User: What is the target, and where does the binder sit on it?

Expert: It is a NIPSNAP family protein from a Chloroflexota bacterium, possibly a single domain. The site is mostly a helical surface rich in alanine, bordered by charged and aromatic side chains and a few strand and loop residues. The structures and binding effects discussed here are computed, with no experimental measurements behind them.

User: These are the sequences.

Target: MIYELRIYEAAPGKMPALHARFRDHTMRIFGNHGMEVVGFWTYAHGGWSDQLVYIMRFDSMEDRAAKWAAFAADEEWREVVTESQRDGSLTTRIRSDILAATDYSPMQ

Starting minibinder, 88 residues: HRLSASEIVNAAETAIEAAEKVGDDPELSRRAREAARAIRRYREKRGERGEDDEEDEEDEEGSEELRELRRQLLYLTMVLVDYLVNRL

How do they meet?

Expert: The binder's helix 1 runs past target Ala66, Ala70 and Ala73. Its helix 4 lies across target Met61, Ala65 and Trp68, with binder Arg70 forming a salt bridge to target Glu62. Both terminal loops also touch the target. Each mutant is compared with the template, meaning the best design so far.

User: The first mutant combines Ala18→Tyr, Val81→Ile and Leu88→Phe. Binder Ala18 touches target Ala73, binder Val81 meets target Trp68, and binder Leu88 rests on target Trp77 and Val81. What happens?

Expert: Predicted affinity decreases sharply, so the template stays. The binder has no reliable modelled placement. All three substitutions add bulk at existing contacts, so crowding is plausible, but none can be blamed individually.

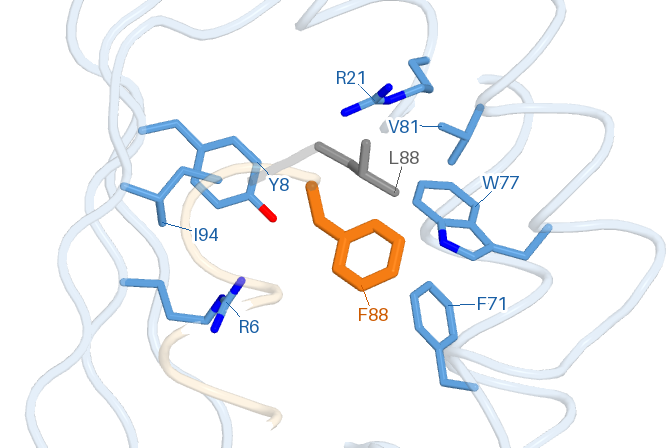
Leu88→Phe near target Arg21, Phe71, Trp77 and Val81, with the old side chain gray, the new one orange and target residues blue. Each close-up shows one of several predicted models, with close polar atoms joined by dashes; the description keeps to bonds found in a majority of the models.

User: What about Asp59→Ala in helix 3 with Met78→Gln in helix 4? Neither original residue touches the target consistently.

Expert: The pair is expected to enhance affinity and becomes the template. Binder Gln78 hydrogen-bonds to target Arg64, while binder Ala59 makes no lasting contact and binder Leu3 loses a backbone bond to target Glu62. An amide suits arginine's hydrogen-bond donors better than methionine does, though either substitution could contribute.

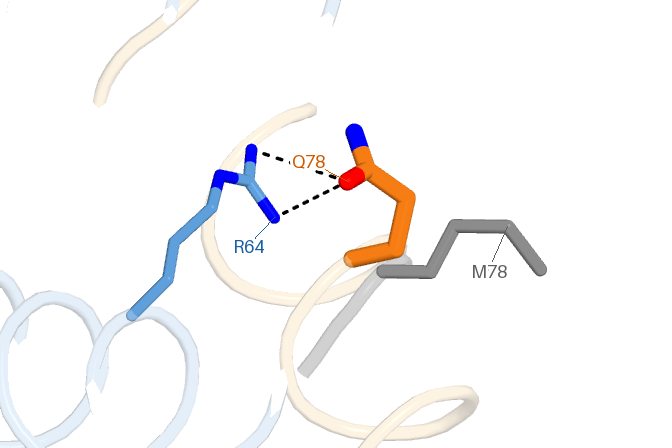
Met78→Gln beside target Arg64.

User: Binder Leu88, at the C-terminus, touches target Val81 and bonds through its backbone to target Arg21. How does Leu88→Gln fare?

Expert: Predicted affinity increases, and glutamine is kept. It preserves both contacts and adds a hydrogen bond to target Gln85, while binder Val85 gains contact with target Ala72. This edge of the site seems to suit a side chain that can both pack and hydrogen-bond.

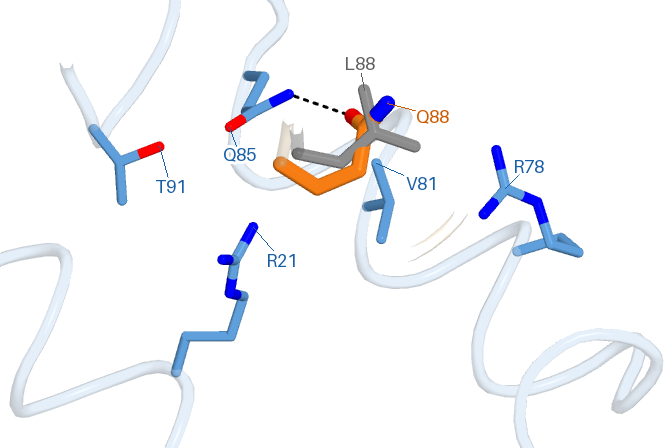
Leu88→Gln with target Arg21, Val81 and Gln85.

User: Next are His1→Ser, Ile8→Val and Lys21→Arg. Binder His1 grazes target Asp59 and Ser60, binder Ile8 lies against target Glu62, and binder Lys21 only brushes target Glu75.

Expert: Together they are expected to enhance affinity, and all three carry forward. Binder Ser1 makes a backbone hydrogen bond to target Ser60, and binder Leu3 regains its bond to target Glu62, which binder Val8 hardly reaches. Binder Arg21 bonds to the backbone of target Ala73 and forms a salt bridge with target Glu75, despite approaching the positive target Arg78. The added polar contacts may explain the gain, but the credit cannot be divided.

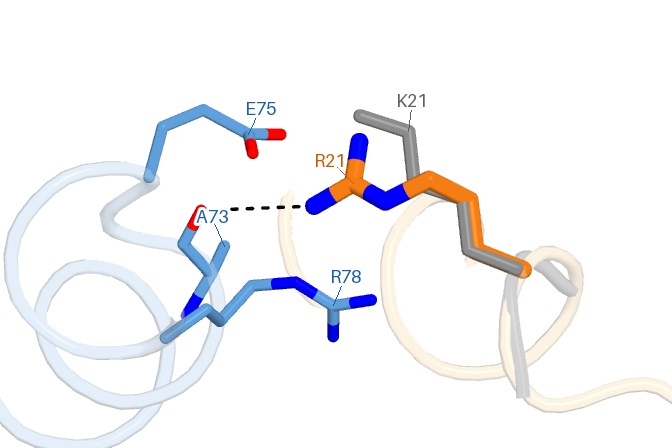
Lys21→Arg among target Ala73, Glu75 and Arg78.

User: Binder Thr77 in helix 4 sits against target Ala65. What does Thr77→Leu do?

Expert: It is expected to reduce affinity greatly, so threonine stays. No dependable bound arrangement emerges. Alanine lets a neighboring helix approach closely, probably leaving too little room for leucine.

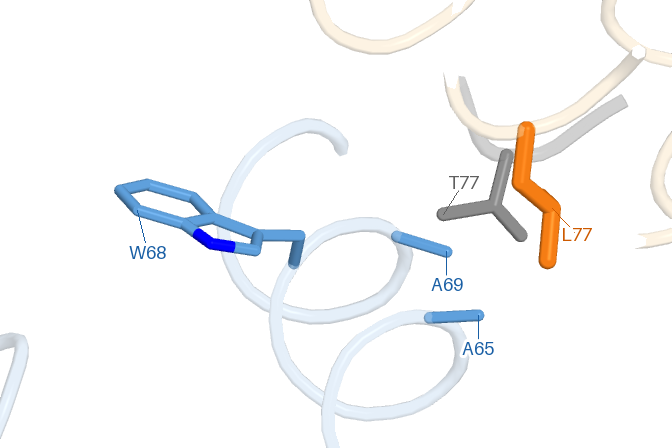
Thr77→Leu near target Ala65, Trp68 and Ala69.

User: And Leu3→Phe? Binder Leu3, in the N-terminal loop, contacts target Glu62 through both packing and a backbone hydrogen bond.

Expert: Predicted affinity decreases, and leucine remains. Phenylalanine keeps those contacts and also reaches target Asp63 and Ala66, so the contacts alone do not explain the decline. A rigid ring may fit this acidic patch less well.

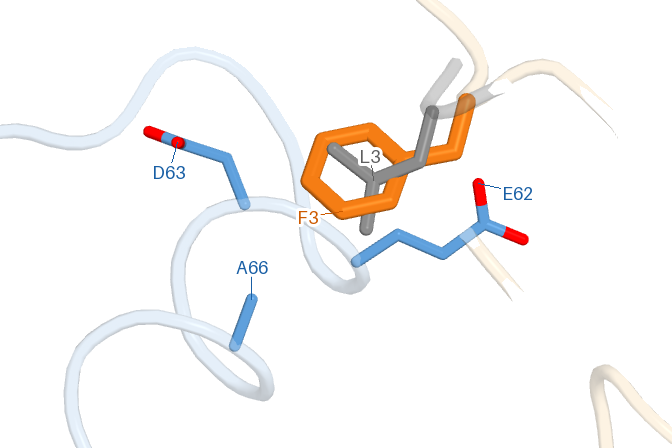
Leu3→Phe with target Glu62, Asp63 and Ala66.

User: Consider Thr14→Ile with Leu84→Val. Binder Thr14 skims target Ala69, Ala70 and Ala73, and binder Leu84 touches target Ala72.

Expert: Predicted affinity increases, making this the template. Binder Ile14 still only skims those alanines, and binder Val84 keeps target Ala72. Binder Arg2 now leans on target Glu62, while binder Val85 loses target Ala72. Compact hydrophobic groups may suit the alanine surface, but these small shifts give no clear explanation.

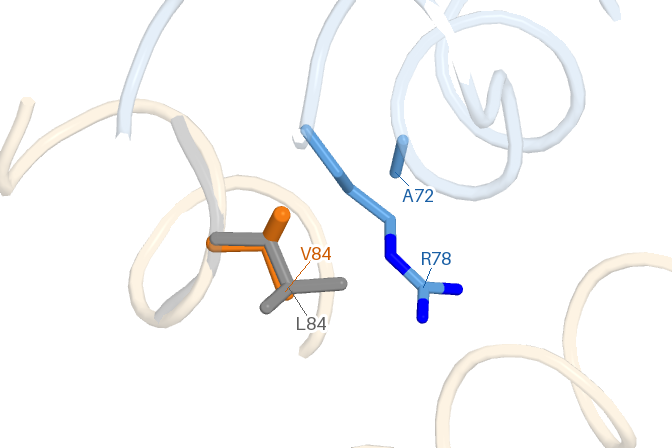
Leu84→Val near target Ala72 and Arg78.

User: With binder Arg2 against target Glu62, what is the effect of Arg2→Ser?

Expert: Predicted affinity is essentially unchanged, and the template keeps arginine. Serine scarcely reaches target Glu62, suggesting that this loop contact contributes little.

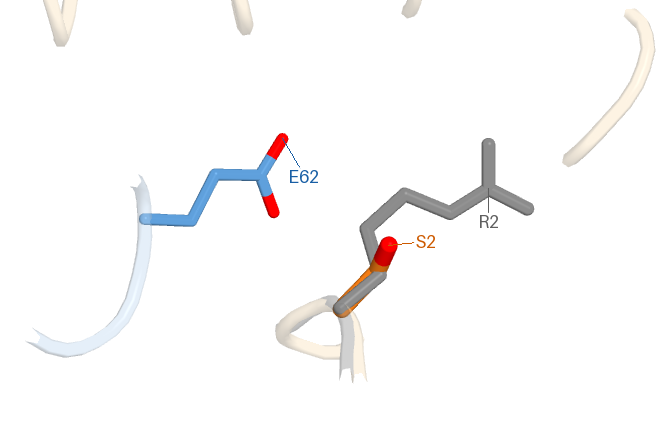
Arg2→Ser beside target Glu62.

User: How about Leu3→Met with Gln78→Lys? Binder Leu3 contacts target Glu62, and binder Gln78 hydrogen-bonds to target Arg64.

Expert: This mutant is expected to reduce affinity and is set aside. Binder Met3 touches target Glu62 and Ala66 but lacks the backbone bond, and binder residues 1 and 2 lose their contacts. Binder Lys78 finds no stable partner, as might be expected of a positive charge near arginine. Either substitution could be responsible.

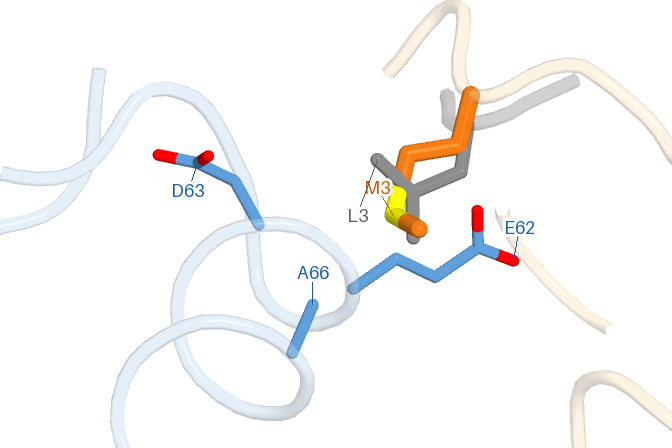
Leu3→Met with target Glu62, Asp63 and Ala66.

User: What if Leu3→Gly removes the side chain that rests on target Glu62?

Expert: Predicted affinity decreases, so the template stands. The backbone bond survives, but the packing goes, along with the contacts of binder Ser1, Arg2 and Ala18. Binder residues 8, 11 and 14 gain contacts, suggesting a shifted helix 1. With phenylalanine and the methionine-containing mutant also faring worse, leucine's particular shape may help seat the loop.

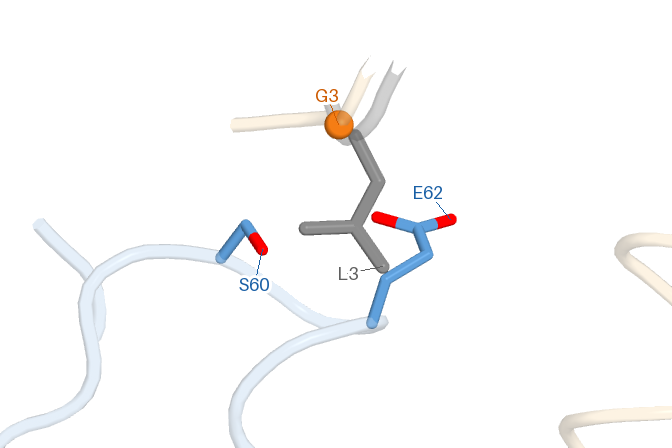
Leu3→Gly near target Ser60 and Glu62, with the old binder superimposed on the new pose.

User: Binder Asn86, late in helix 4, hydrogen-bonds to target Arg6 and touches target Ile94, both on strands. What follows from Asn86→Thr?

Expert: A large decrease in predicted affinity follows, and asparagine stays. Threonine still touches target Ile94 but loses the hydrogen bond. Binder Val85 also leaves target Phe71 and binder Arg2 leaves target Glu62, although binder Arg21 gains contacts with target Glu75 and Arg78. Threonine's hydroxyl probably cannot reach as far as the amide to anchor this end.

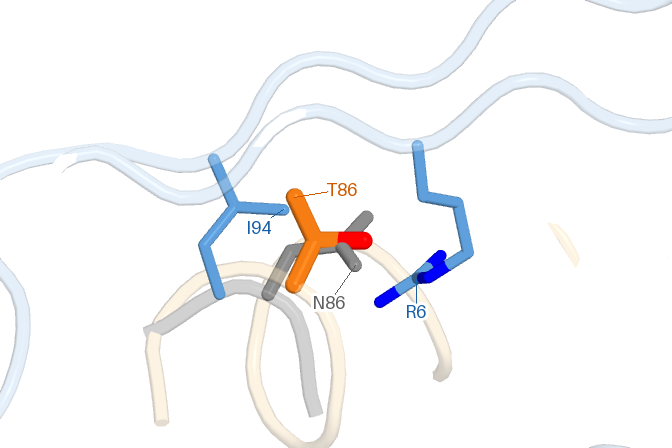
Asn86→Thr with target Arg6 and Ile94.

User: Arg2→Lys keeps the positive charge where binder Arg2 meets target Glu62. Does it matter?

Expert: Predicted affinity stays about the same, as does the template. Lysine only grazes target Glu62, while binder Arg21 picks up its on-and-off salt bridge to target Glu75. Given the serine result, position 2 appears tolerant.

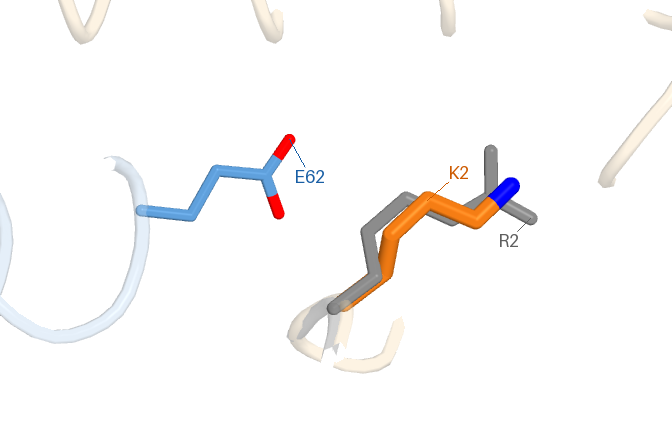
Arg2→Lys beside target Glu62.

User: Now Arg2→Lys comes with Leu74→Ser. Binder Arg2 touches target Glu62, and binder Leu74 in helix 4 covers target Met61 and Glu62.

Expert: Predicted affinity decreases steeply, and neither is adopted. Binder Ser74 has no lasting contact, and binder Asn86 leaves target Ile94, despite some new contacts in helix 1. Since Arg2→Lys alone is neutral, Leu74→Ser is the likely cause. A small polar side chain cannot replace leucine's hydrophobic packing against methionine.

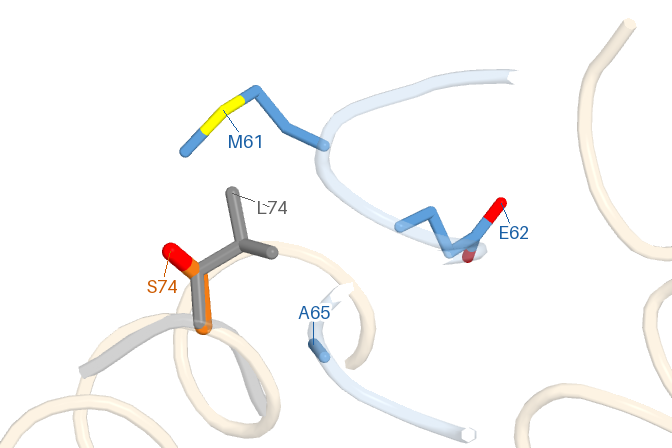
Leu74→Ser near target Met61, Glu62 and Ala65.

User: Binder Ser1 has a backbone hydrogen bond to target Ser60. What about Ser1→Asn?

Expert: There is little change in predicted affinity, so serine remains. Asparagine makes the same bond, which presumably depends little on the side chain.

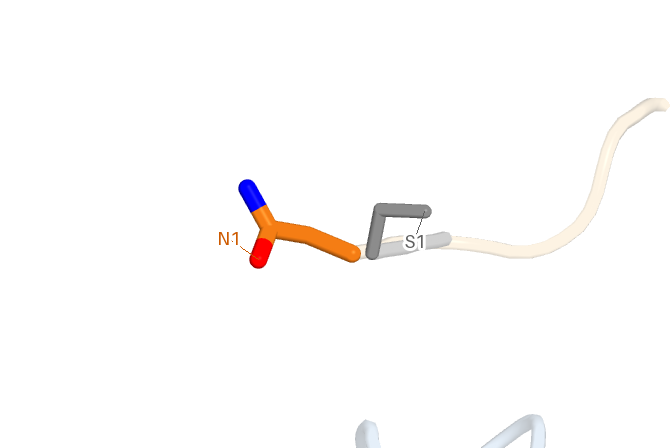
Ser1→Asn, with no target residue close enough to be drawn.

User: How does Leu74→Phe do, where binder Leu74 meets target Met61 and Glu62?

Expert: It is expected to reduce affinity severely and is not kept. The complex cannot be modelled with confidence. Alongside the serine result, this suggests a snug space that needs hydrophobic filling but cannot accommodate a ring.

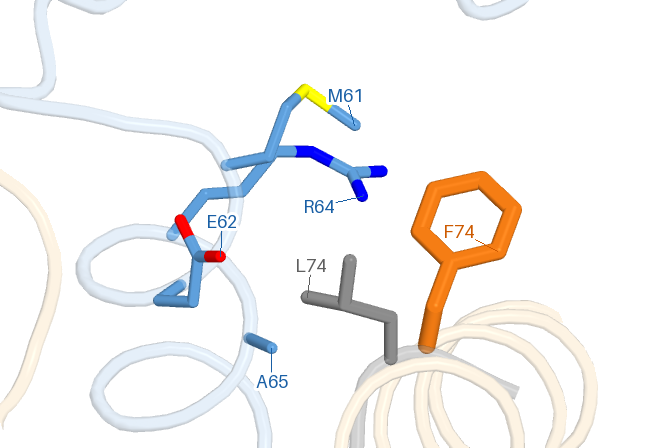
Leu74→Phe among target Met61, Glu62, Arg64 and Ala65.

User: In the template, binder Arg21 lies near the like charge of target Arg78. What does Arg21→Phe do?

Expert: Predicted affinity decreases, and arginine stays. The ring lies against target Arg78 and binder Ala18 gains target Ala72, but binder Arg2, Val84 and Val85 each lose a contact. Removing the repulsion may not make up for those losses, or for giving up the occasional salt bridge to target Glu75.

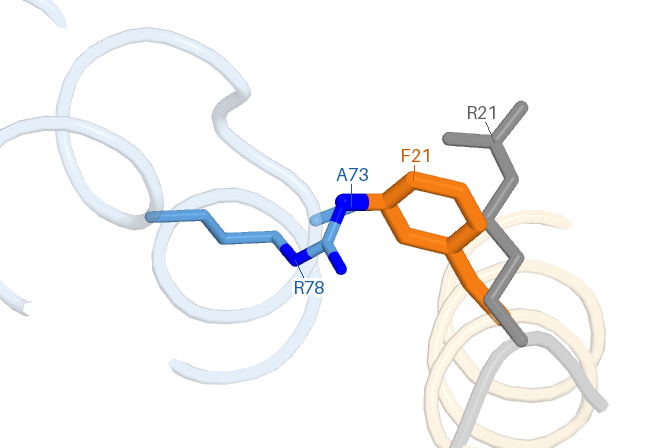
Arg21→Phe with target Ala73 and Arg78.

User: Binder Ala18 in helix 1 touches target Ala73. What happens with Ala18→Val?

Expert: This substitution is expected to enhance affinity and joins the template. Valine spans target Ala72 and Ala73, while binder Leu80 and Val84 release target Ala72 and binder Arg2 leaves target Glu62. Binder Arg21 settles against target Arg78, binder Asn86 adds a hydrogen bond to target Ser96, and binder Gln88 bonds to target Trp77. A modest increase in size seems to fill the space over the alanines, where the earlier tyrosine, never tested alone, may be too large.

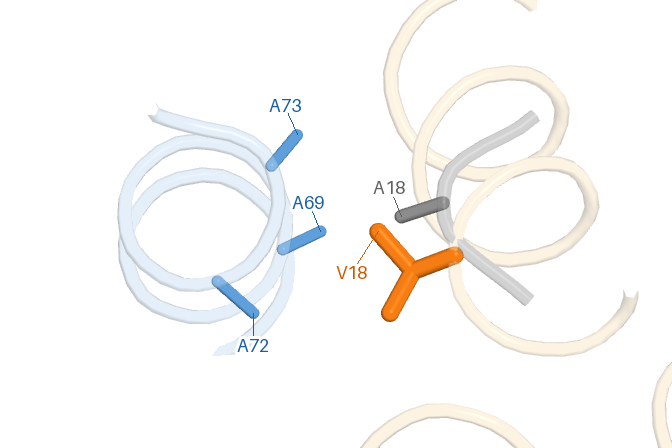
Ala18→Val over target Ala69, Ala72 and Ala73.

User: Which design is best overall?

Expert: The Ala18→Val mutant, which also carries His1→Ser, Ile8→Val, Thr14→Ile, Lys21→Arg, Asp59→Ala, Met78→Gln, Leu84→Val and Leu88→Gln. Its predicted affinity is far above that of the starting design, and its interface is modelled confidently.

Final sequence: SRLSASEVVNAAEIAIEVAERVGDDPELSRRAREAARAIRRYREKRGERGEDDEEDEEAEEGSEELRELRRQLLYLTQVLVDYVVNRQ

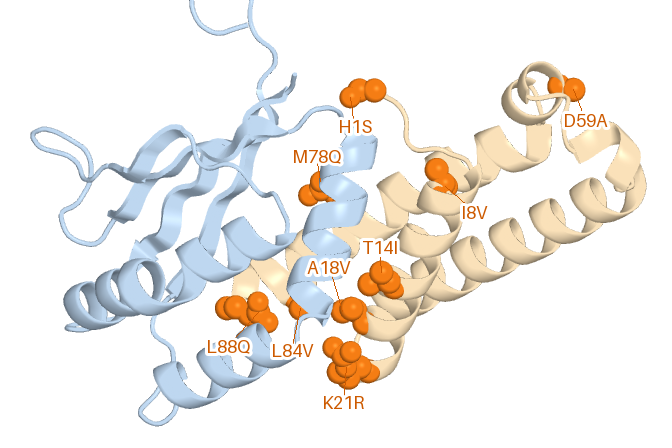
The final complex, with the target pale blue, the binder pale orange and side chains that differ from the start as orange spheres.

User: What does this target want from a binder?

Expert: The predictions favor closely fitted side chains along the target's helical surface: binder Leu74 on target Met61 and Glu62, binder Thr77 on target Ala65, binder Val18 on target Ala72 and Ala73, and binder Leu3 on target Glu62. Binder valines 81 and 85 cover target Trp68, though neither is tested alone.

Around that core, they favor polar groups with enough reach, especially binder Asn86 for target Arg6 and Ser96, and binder Gln88 near target Trp77. Binder Gln78 pairs with target Arg64, although its evidence comes only from combined substitutions. Arginine does better than phenylalanine at binder position 21, while positions 1 and 2 tolerate the polar alternatives tried.

The predictions argue against rings at binder positions 3 and 74, glycine at 3 and leucine at 77. They also weigh heavily against giving up the hydrophobic packing at 74 or the amide at 86.